# A Nanobody on the Lysine-Bearing Helices of a Glycosyl Transferase Domain

A lysine on one of the target's helices draws contacts from four side chains in a single binder loop, and much of the interface is arranged around it. The target is a putative glycosyl transferase domain protein from Chroococcales, and the sequence studied may be only one domain of it. The binder is a nanobody. Every structure and every outcome here is computed, not measured, so each effect on binding is a prediction read from models.

Target sequence: MPSKIQVLLASGRAIIASVPAAGTAARAIERSGGGLVVNPEDPEALATAILKLYKNPDLANILGEKGRQYAEENYAFEKTLDQYEKLFSQVIS

Starting nanobody: QVQLQESGGGLVQAGGSLRLSCAASGTTLSRHYTGWYRQAPGKEREFVATIVTDGSTYYADSVKGRFTISRDNAKNTVYLQMNSLKPEDTAVYYCAVHLLIIRRSRGDGTYWGQGTQVTVSS

Residues are numbered sequentially along each chain, not by an antibody scheme.

## The starting interface

The lysine is target Lys66. In the starting model, Asp54 of CDR2 forms a salt bridge with it, Ser56 hydrogen-bonds to it, and Val52 and Tyr58 pack on it. Tyr33 of CDR1 sits among target Leu59, Ile62 and Leu63 and hydrogen-bonds to the backbone of target Gly33. In CDR3, Leu100 and Ile102 pair backbone to backbone with target Val37, a strand residue, while Arg104 forms a salt bridge with target Asp42. His98, Asp108 and Thr110 gather around target Lys52.

Each mutant is compared with the reference, the best design so far, and replaces it only when predicted to bind better.

## CDR1 and CDR2 against the helices

The first mutant carries leucine in place of Ser56, glycine in place of His98 and histidine in place of Arg103. With these mutations, this binder is predicted to grip the target much worse, and the reference stands. Ser56 hydrogen-bonds to target Lys66 and His98 packs on target Lys52 and Leu59, whereas Arg103 makes only slight contact with target Ala21 and Asn39. The mutant's placement is too uncertain to read new contacts. Leucine cannot replace serine's hydrogen bond, and glycine has no side chain to pack, which may contribute to the loss.

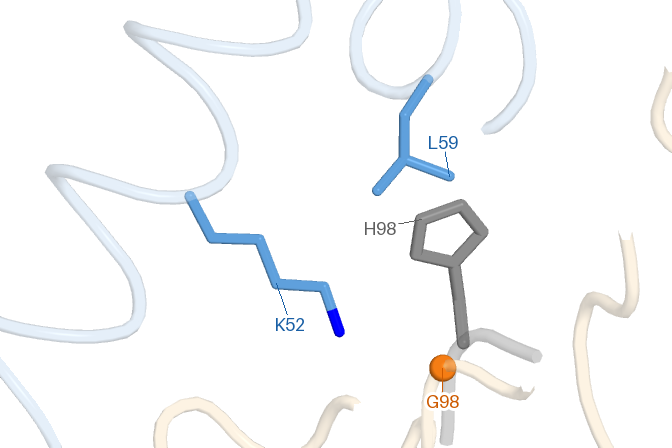
Glycine (orange) in place of His98 (gray), with target Lys52 and Leu59 in blue. Each close-up shows one of several predicted models, with close polar atoms joined by dashes; only those that persist from model to model count as bonds in the text.

The next mutant combines leucine in place of Tyr33, tryptophan in place of Tyr58 and tyrosine in place of Gly107. The interaction between the target and this variant is predicted to be essentially unaffected, and the reference is kept. Leu33 loses the hydrogen bond to target Gly33 and only grazes the helix residues that Tyr33 packs on. Trp58 still packs on target Ile62, but exchanges target Lys66 for Glu65. Tyr107, like the glycine before it, merely brushes target Thr48. Elsewhere, Ile101 gains packing on target Val37 while His98 loses its packing on target Lys52. Gains and losses may offset each other, though the contacts do not settle the matter.

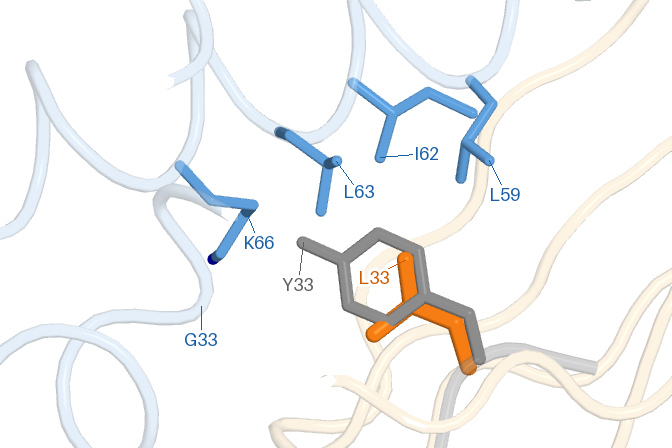
Leucine in place of Tyr33, shown with target Gly33, Leu59, Ile62, Leu63 and Lys66.

A further mutant has glutamine in place of Asp54, tyrosine in place of Leu100 and arginine in place of Ile101. Affinity after these mutations is predicted to stand far below that of the reference, which is retained. Asp54 provides the salt bridge to target Lys66, Leu100 pairs through its backbone with target Val37, and Ile101 packs on target Glu30. No reliable arrangement emerges for the replacements. Glutamine carries no charge, so it cannot restore the salt bridge; this is a plausible part of the loss, but the three mutations are not separated.

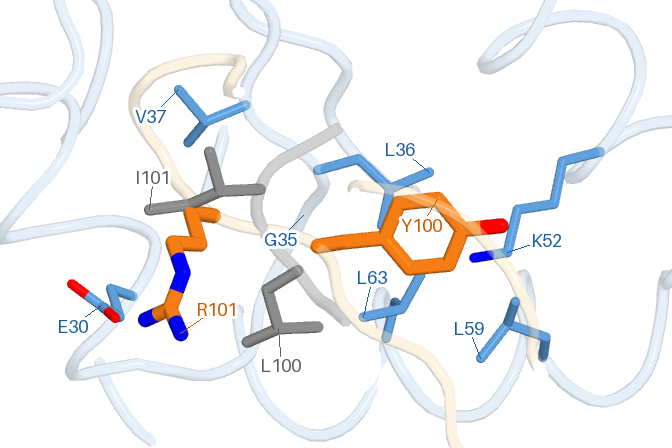
Tyrosine in place of Leu100 and arginine in place of Ile101, laid onto the earlier design's pose near target Glu30, Leu36 and Val37.

## The CDR3 strand beside Val37

Here threonine stands in place of Leu100, leucine in place of Ile101 and histidine in place of Arg104. After these mutations, the binder is expected to show a gain in affinity over the reference, and all three are carried forward. Thr100 keeps the backbone pairing with target Val37 and packs on target Glu30 and Leu36. Residue 101 shifts from target Glu30 to target Ala21 and Val37. His104 gives up the salt bridge with target Asp42 but hydrogen-bonds to both Asp42 and Glu44 of the target. A nonpolar side chain at 101 now meets nonpolar partners, which may help; the share of each mutation remains unknown.

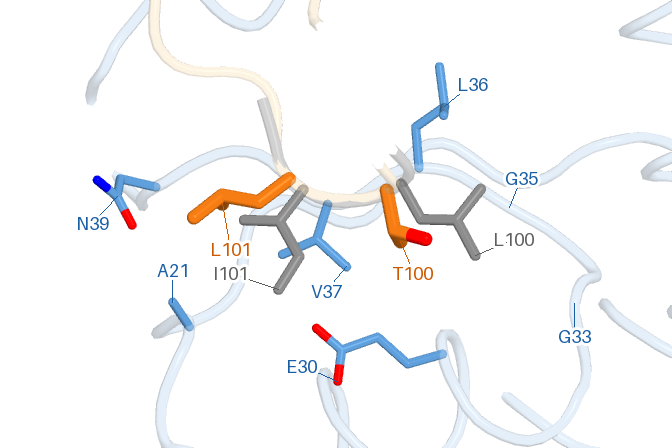
Threonine in place of Leu100 and leucine in place of Ile101, with target Ala21, Glu30, Leu36 and Val37.

The following mutant places lysine in place of Tyr33, proline in place of Asp54 and arginine in place of Ser56. Together they likely make the binder much looser than the reference, according to the model, and none is kept. Tyr33 occupies a largely nonpolar patch of the target, while Asp54 and Ser56 both engage target Lys66. The mutant's own contacts cannot be trusted. Removing a negative charge and adding a positive one beside a lysine probably creates repulsion.

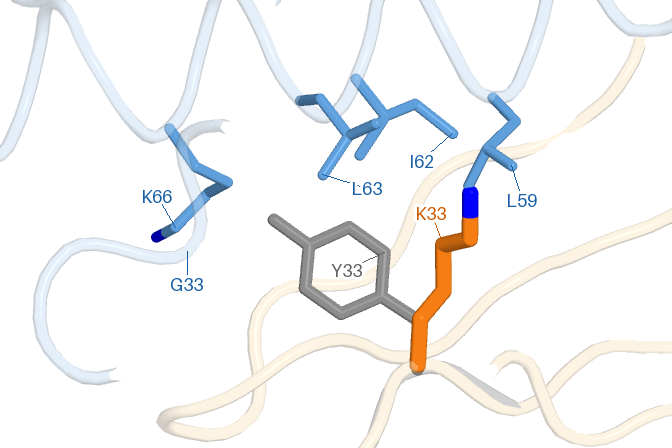
Lysine in place of Tyr33, laid onto the earlier design's pose near target Gly33, Leu59, Ile62, Leu63 and Lys66.

Next come isoleucine in place of Tyr58 and tyrosine in place of Ile102. With this pair, the binder is predicted to hold the target much less well, so the reference does not change. Tyr58 packs on target Ile62, Glu65 and Lys66. Ile102 packs on target Leu36, Val38 and Thr48 while its backbone pairs with target Val37. The model does not place the new side chains with confidence. The larger, more polar tyrosine may fit poorly where isoleucine sits, although the change at 58 could matter as much.

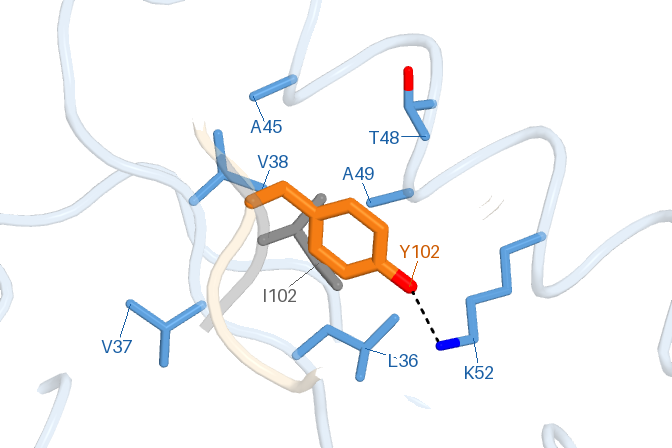
Tyrosine in place of Ile102, with target Leu36, Val37, Val38 and Thr48.

## The turn and far end of CDR3

This mutant has serine in place of Asp54, tyrosine in place of Arg103 and glutamic acid in place of Asp108. The interaction between the target and the variant is predicted to suffer badly, and the reference remains. Asp54 holds the salt bridge to target Lys66, Arg103 touches target Asn39 and Ala45 only lightly, and Asp108 packs on target Lys52 while its backbone hydrogen-bonds to it. The mutant yields no trustworthy contacts. Serine is uncharged, so losing the salt bridge is a likely contributor.

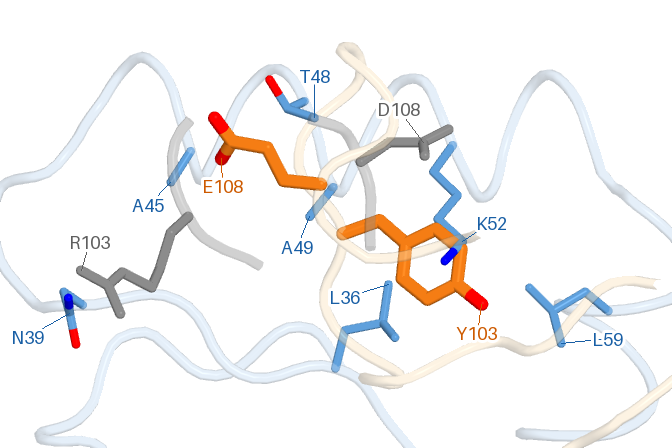
Tyrosine in place of Arg103 and glutamic acid in place of Asp108, laid onto the earlier design's pose near target Asn39, Ala45 and Lys52.

Two glycines change in the next mutant: arginine in place of Gly107 and isoleucine in place of Gly109. Affinity after this double mutation is predicted to fall far below that of the reference, which carries on unaltered. The glycines themselves make only faint contact, Gly107 with target Thr48 and Gly109 with target Lys52. How the mutant sits is unclear. Both mutations add bulk where the reference has no side chain, and this may disturb the loop or its fit.

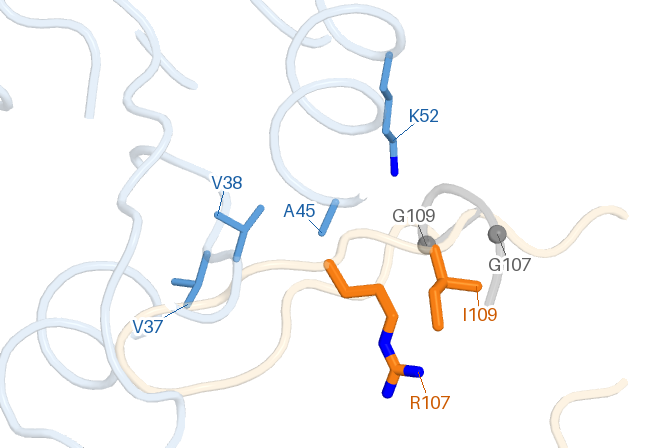
Arginine in place of Gly107 and isoleucine in place of Gly109, laid onto the earlier design's pose near target Val37, Val38, Ala45 and Lys52.

The mutant that follows bears leucine in place of Tyr58, tryptophan in place of Thr100 and leucine in place of Asp108. After these mutations, the binder is expected to show a large loss in affinity relative to the reference, and they are dropped. Tyr58 packs on target Ile62, Glu65 and Lys66; Thr100 packs on target Glu30 and Leu36; Asp108 packs on target Lys52. Replacement contacts cannot be assigned dependably. Tryptophan is far larger than threonine and may crowd the strand, but the other two mutations cloud the reading.

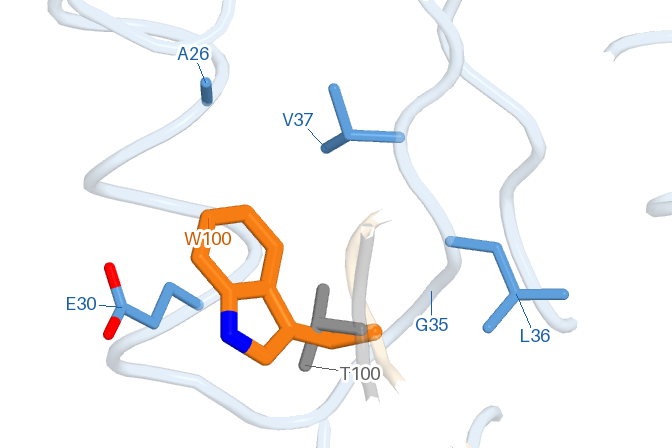
Tryptophan in place of Thr100, with target Glu30, Leu36 and Val37.

## The polar rim at Lys66 and Asp42

Threonine in place of Val52 and glycine in place of Ser105 form the next pair. Relative to the reference, they likely make a tighter binder, as modelled, and both are carried forward. Thr52 still packs on target Lys66, and residue 105 has no steady target contact before or after. Ile102 gains packing on target Ala49 but loses target Leu36, and Tyr33 loses target Leu59. A polar threonine may suit the lysine's surroundings better than valine, but the contacts barely explain the gain.

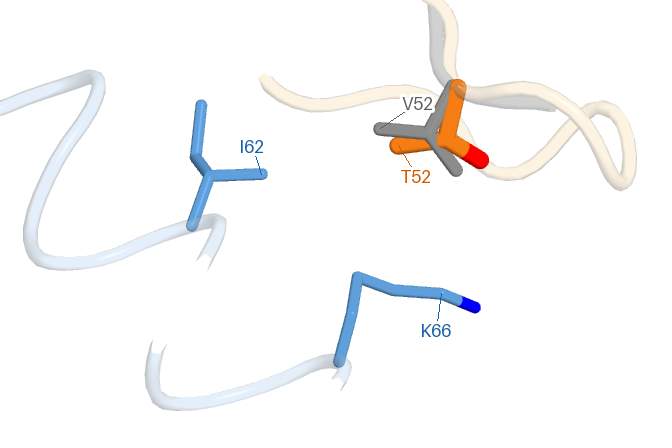
Threonine in place of Val52, with target Ile62 and Lys66.

The next mutant has isoleucine in place of Leu101, arginine in place of His104 and glutamine in place of Arg106. With these, the binder is predicted to grip the target better and becomes the new reference. Positions 101 and 104 thereby return to their starting residues. Ile101 keeps the packing on target Ala21 and Val37, Arg104 regains the salt bridge with target Asp42, and residue 106 has no steady contact in either form. His98 also gains a hydrogen bond to target Lys52. Arginine's full positive charge probably suits the acidic Asp42, though its contribution is not isolated.

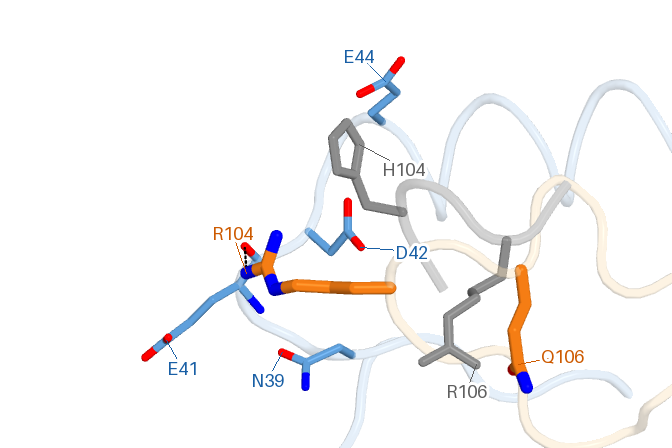
Arginine in place of His104 and glutamine in place of Arg106, with target Asn39, Glu41, Asp42 and Glu44.

Now aspartic acid stands in place of Ser56, glutamine in place of Arg104 and glutamic acid in place of Asp108. The interaction between the target and this variant is predicted to suffer, and the reference is unchanged. Asp56 turns a hydrogen bond into a salt bridge with target Lys66. Against that, Gln104 exchanges the salt bridge with target Asp42 for a hydrogen bond to target Glu44, and Glu108 hardly meets target Lys52, losing the backbone hydrogen bond. The added charge pair apparently does not compensate for these losses.

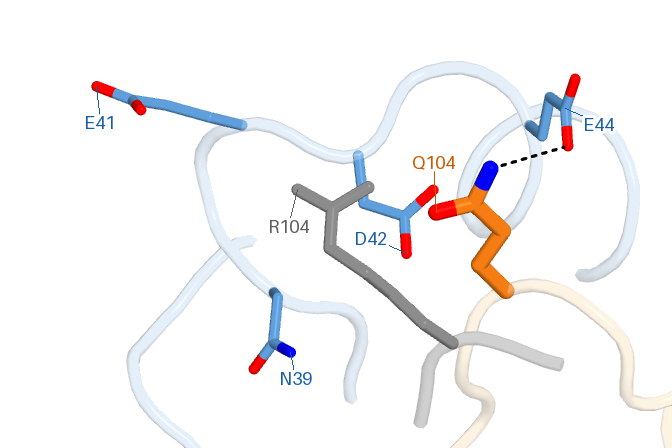
Glutamine in place of Arg104, with target Asn39, Glu41, Asp42 and Glu44.

Another mutant carries serine in place of Thr52, asparagine in place of Ser56 and asparagine in place of Asp108. Affinity after these mutations is predicted to stand far below that of the reference, which is kept. Ser52 makes only slight contact with target Lys66, Asn56 hydrogen-bonds to target Gln69 instead of Lys66, and Asn108 loses its firm hold on target Lys52. The smaller serine and the uncharged asparagine at 108 offer these lysines less, a likely part of the decline.

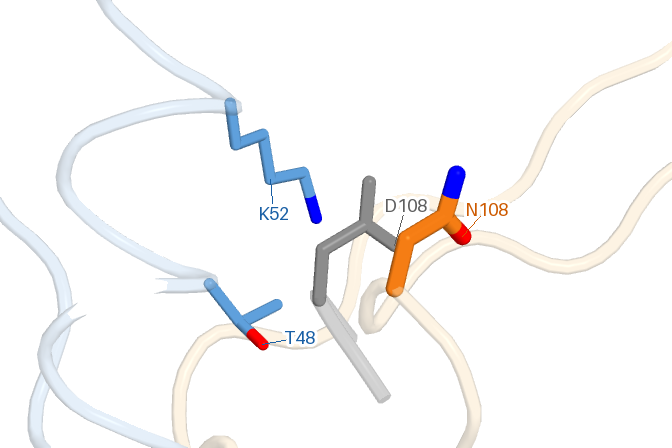
Asparagine in place of Asp108, with target Thr48 and Lys52.

Valine in place of Tyr58, methionine in place of Arg104 and tryptophan in place of Thr110 make up the next mutant. After these mutations, the binder is expected to show a loss in affinity relative to the reference, which stays in place. Val58 keeps target Ile62 but not Glu65 or Lys66. Met104 packs on target Asp42 without a salt bridge. Trp110 packs broadly on target Lys52, Asn56 and Leu59, yet the hydrogen bond from Thr110 to Lys52 is gone. Uncharged methionine is a poor partner for an aspartate, which may outweigh the wider packing.

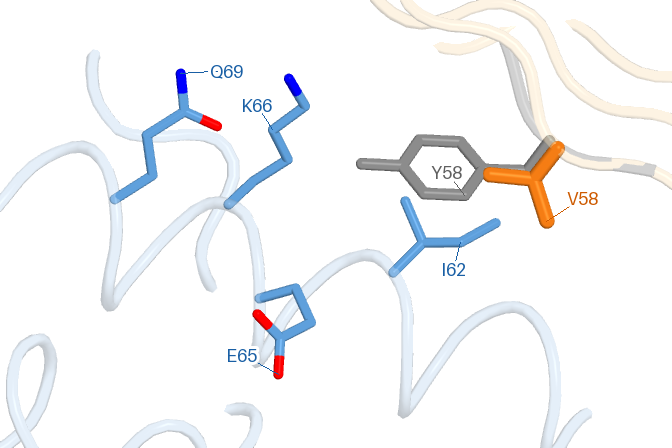
Valine in place of Tyr58, with target Ile62, Glu65, Lys66 and Gln69.

The same rim is altered by arginine in place of Ser56, asparagine in place of Tyr58 and asparagine in place of Arg104. These mutations likely make the binder far looser than the reference, in the model's estimate, and are not retained. The reference side chains supply a hydrogen bond to target Lys66, packing on target Ile62, Glu65 and Lys66, and a salt bridge with target Asp42. The variant's contacts are too uncertain to interpret. Arginine near a lysine, and the loss of arginine beside an aspartate, both look electrostatically unfavorable.

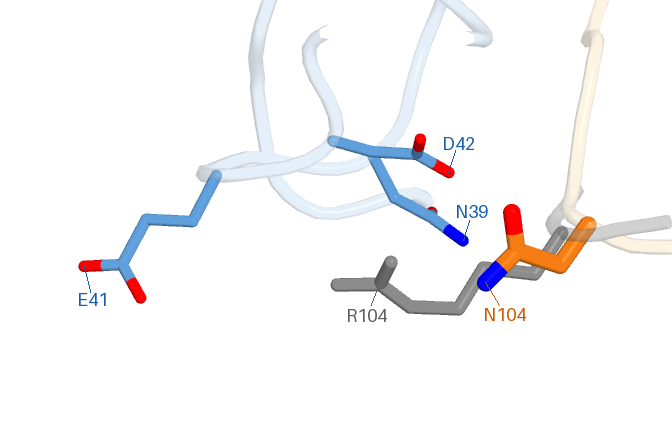
Asparagine in place of Arg104, with target Asn39, Glu41 and Asp42.

## The core contacts of Tyr33 and Ile102

The mutant considered here has tryptophan in place of Tyr33, histidine in place of Tyr58 and isoleucine in place of Thr100. With these mutations, this binder is predicted to grip the target much worse, leaving the reference as it was. Trp33 packs more widely, adding target Leu59 and Lys66, but loses the hydrogen bond to the backbone of target Gly33. His58 retains only target Ile62, while Ile100 preserves the contacts of Thr100. The missing hydrogen bond and the reduced packing at 58 may both count, although their shares cannot be divided.

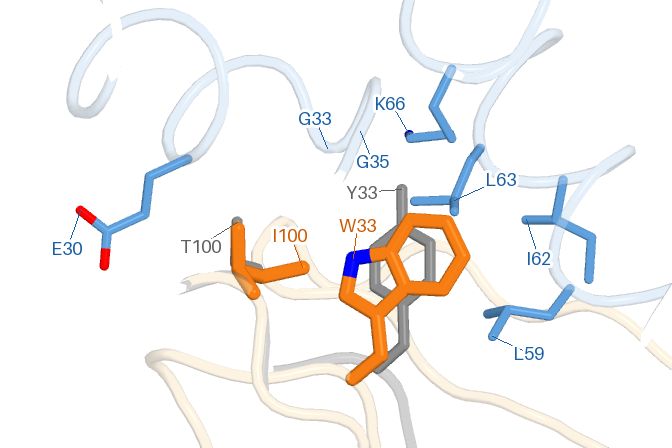
Tryptophan in place of Tyr33 and isoleucine in place of Thr100, with target Glu30, Gly33, Leu59, Ile62, Leu63 and Lys66.

Leucine in place of Ile102, asparagine in place of Gly107 and valine in place of Thr110 are tested together. The interaction between the target and the variant is predicted to suffer greatly, and the reference holds. Leu102 keeps its backbone pairing with target Val37 but moves its packing from target Leu36 and Val38 to Thr48 and Ala49. Asn107 has no steady contact. Val110 only skims target Lys52, and its nonpolar side chain cannot supply the lost hydrogen bond, a probable contribution to the decline.

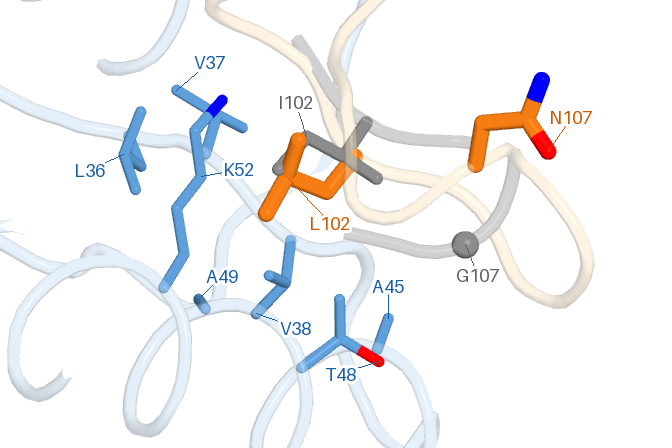
Leucine in place of Ile102 and asparagine in place of Gly107, with target Leu36, Val38, Thr48 and Ala49.

A double mutant brings together tryptophan in place of Tyr33 and leucine in place of Ile102. Affinity after this pair is predicted to stand far below that of the reference, which is preserved. Trp33 again packs on more of the helix surface without the hydrogen bond to target Gly33. Leu102 keeps target Val37 and Val38 but loses Leu36, and Thr100 no longer packs on target Glu30. Extra aromatic area seems not to repay the lost polar contact, though Leu102 may share the blame.

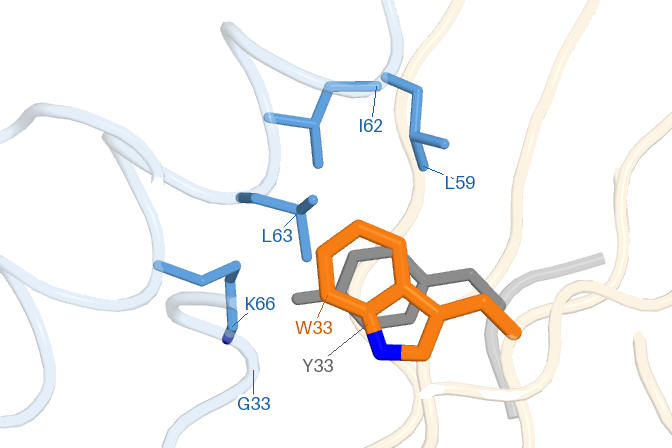
Tryptophan in place of Tyr33, with target Gly33, Leu59, Ile62, Leu63 and Lys66.

Arginine in place of Tyr33, histidine in place of Asp54 and tryptophan in place of Ile102 constitute another mutant. After these mutations, the binder is expected to show a severe loss in affinity relative to the reference, which again persists. Tyr33 and Ile102 make the core contacts described above, and Asp54 holds the salt bridge to target Lys66. The model offers no firm position for the new side chains. Histidine lacks aspartate's negative charge and arginine adds a positive one near Lys66, so unfavorable electrostatics are a reasonable suspicion.

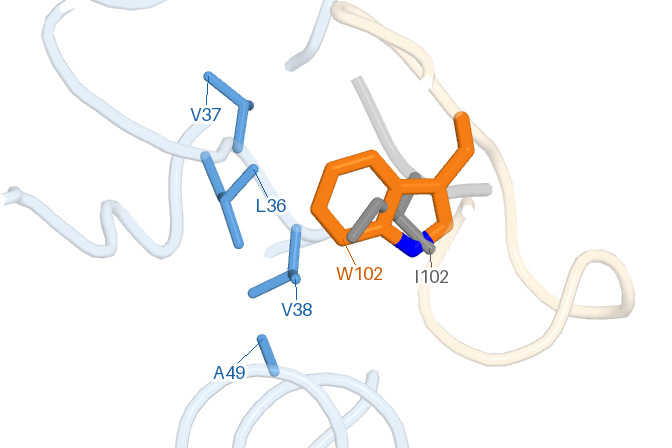
Tryptophan in place of Ile102, laid onto the earlier design's pose near target Leu36, Val37, Val38 and Ala49.

The best design overall is therefore the reference established when Arg104 was restored. It differs from the starting nanobody by threonine at 52, threonine at 100, glycine at 105 and glutamine at 106, and is predicted to bind far better.

Final nanobody: QVQLQESGGGLVQAGGSLRLSCAASGTTLSRHYTGWYRQAPGKEREFVATITTDGSTYYADSVKGRFTISRDNAKNTVYLQMNSLKPEDTAVYYCAVHLTIIRRGQGDGTYWGQGTQVTVSS

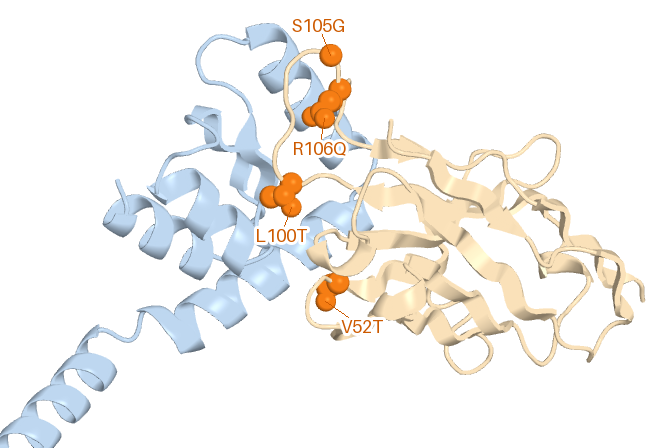
The whole final complex, with the target pale blue, the binder pale orange and the side chains that differ from the start as orange spheres.

## What this target wants from a binder

The predictions favor a negative charge at binder position 54, facing target Lys66: every mutant without Asp54 falls far behind, though always alongside other mutations. Position 56 favors a small polar side chain such as serine. Leucine, arginine and asparagine appear only in much weaker mutants, and aspartic acid in a weaker one despite its salt bridge. Threonine at 52 belongs to an improved pair.

Tyrosine is the safest choice at 33 and 58, where it combines packing with polar character. It is not strictly essential, since leucine at 33 and tryptophan at 58 together leave predicted affinity about level in the starting background. Charged residues or tryptophan at 33, and smaller or less aromatic residues at 58, accompany losses.

Along target Val37, the predictions favor threonine at 100, a branched or otherwise compact nonpolar residue at 101, and isoleucine at 102. Large aromatics at 100 or 102 are best avoided, and even leucine at 102 appears only in weaker mutants. Arginine at 104 suits target Asp42; histidine is workable in one improved combination, whereas uncharged glutamine, methionine and asparagine accompany losses. Around target Lys52, His98, Asp108 and Thr110 are worth keeping, and glycine is the cautious choice at 107 and 109. Because most mutations were tested in groups, these are preferences to test, not separate proofs.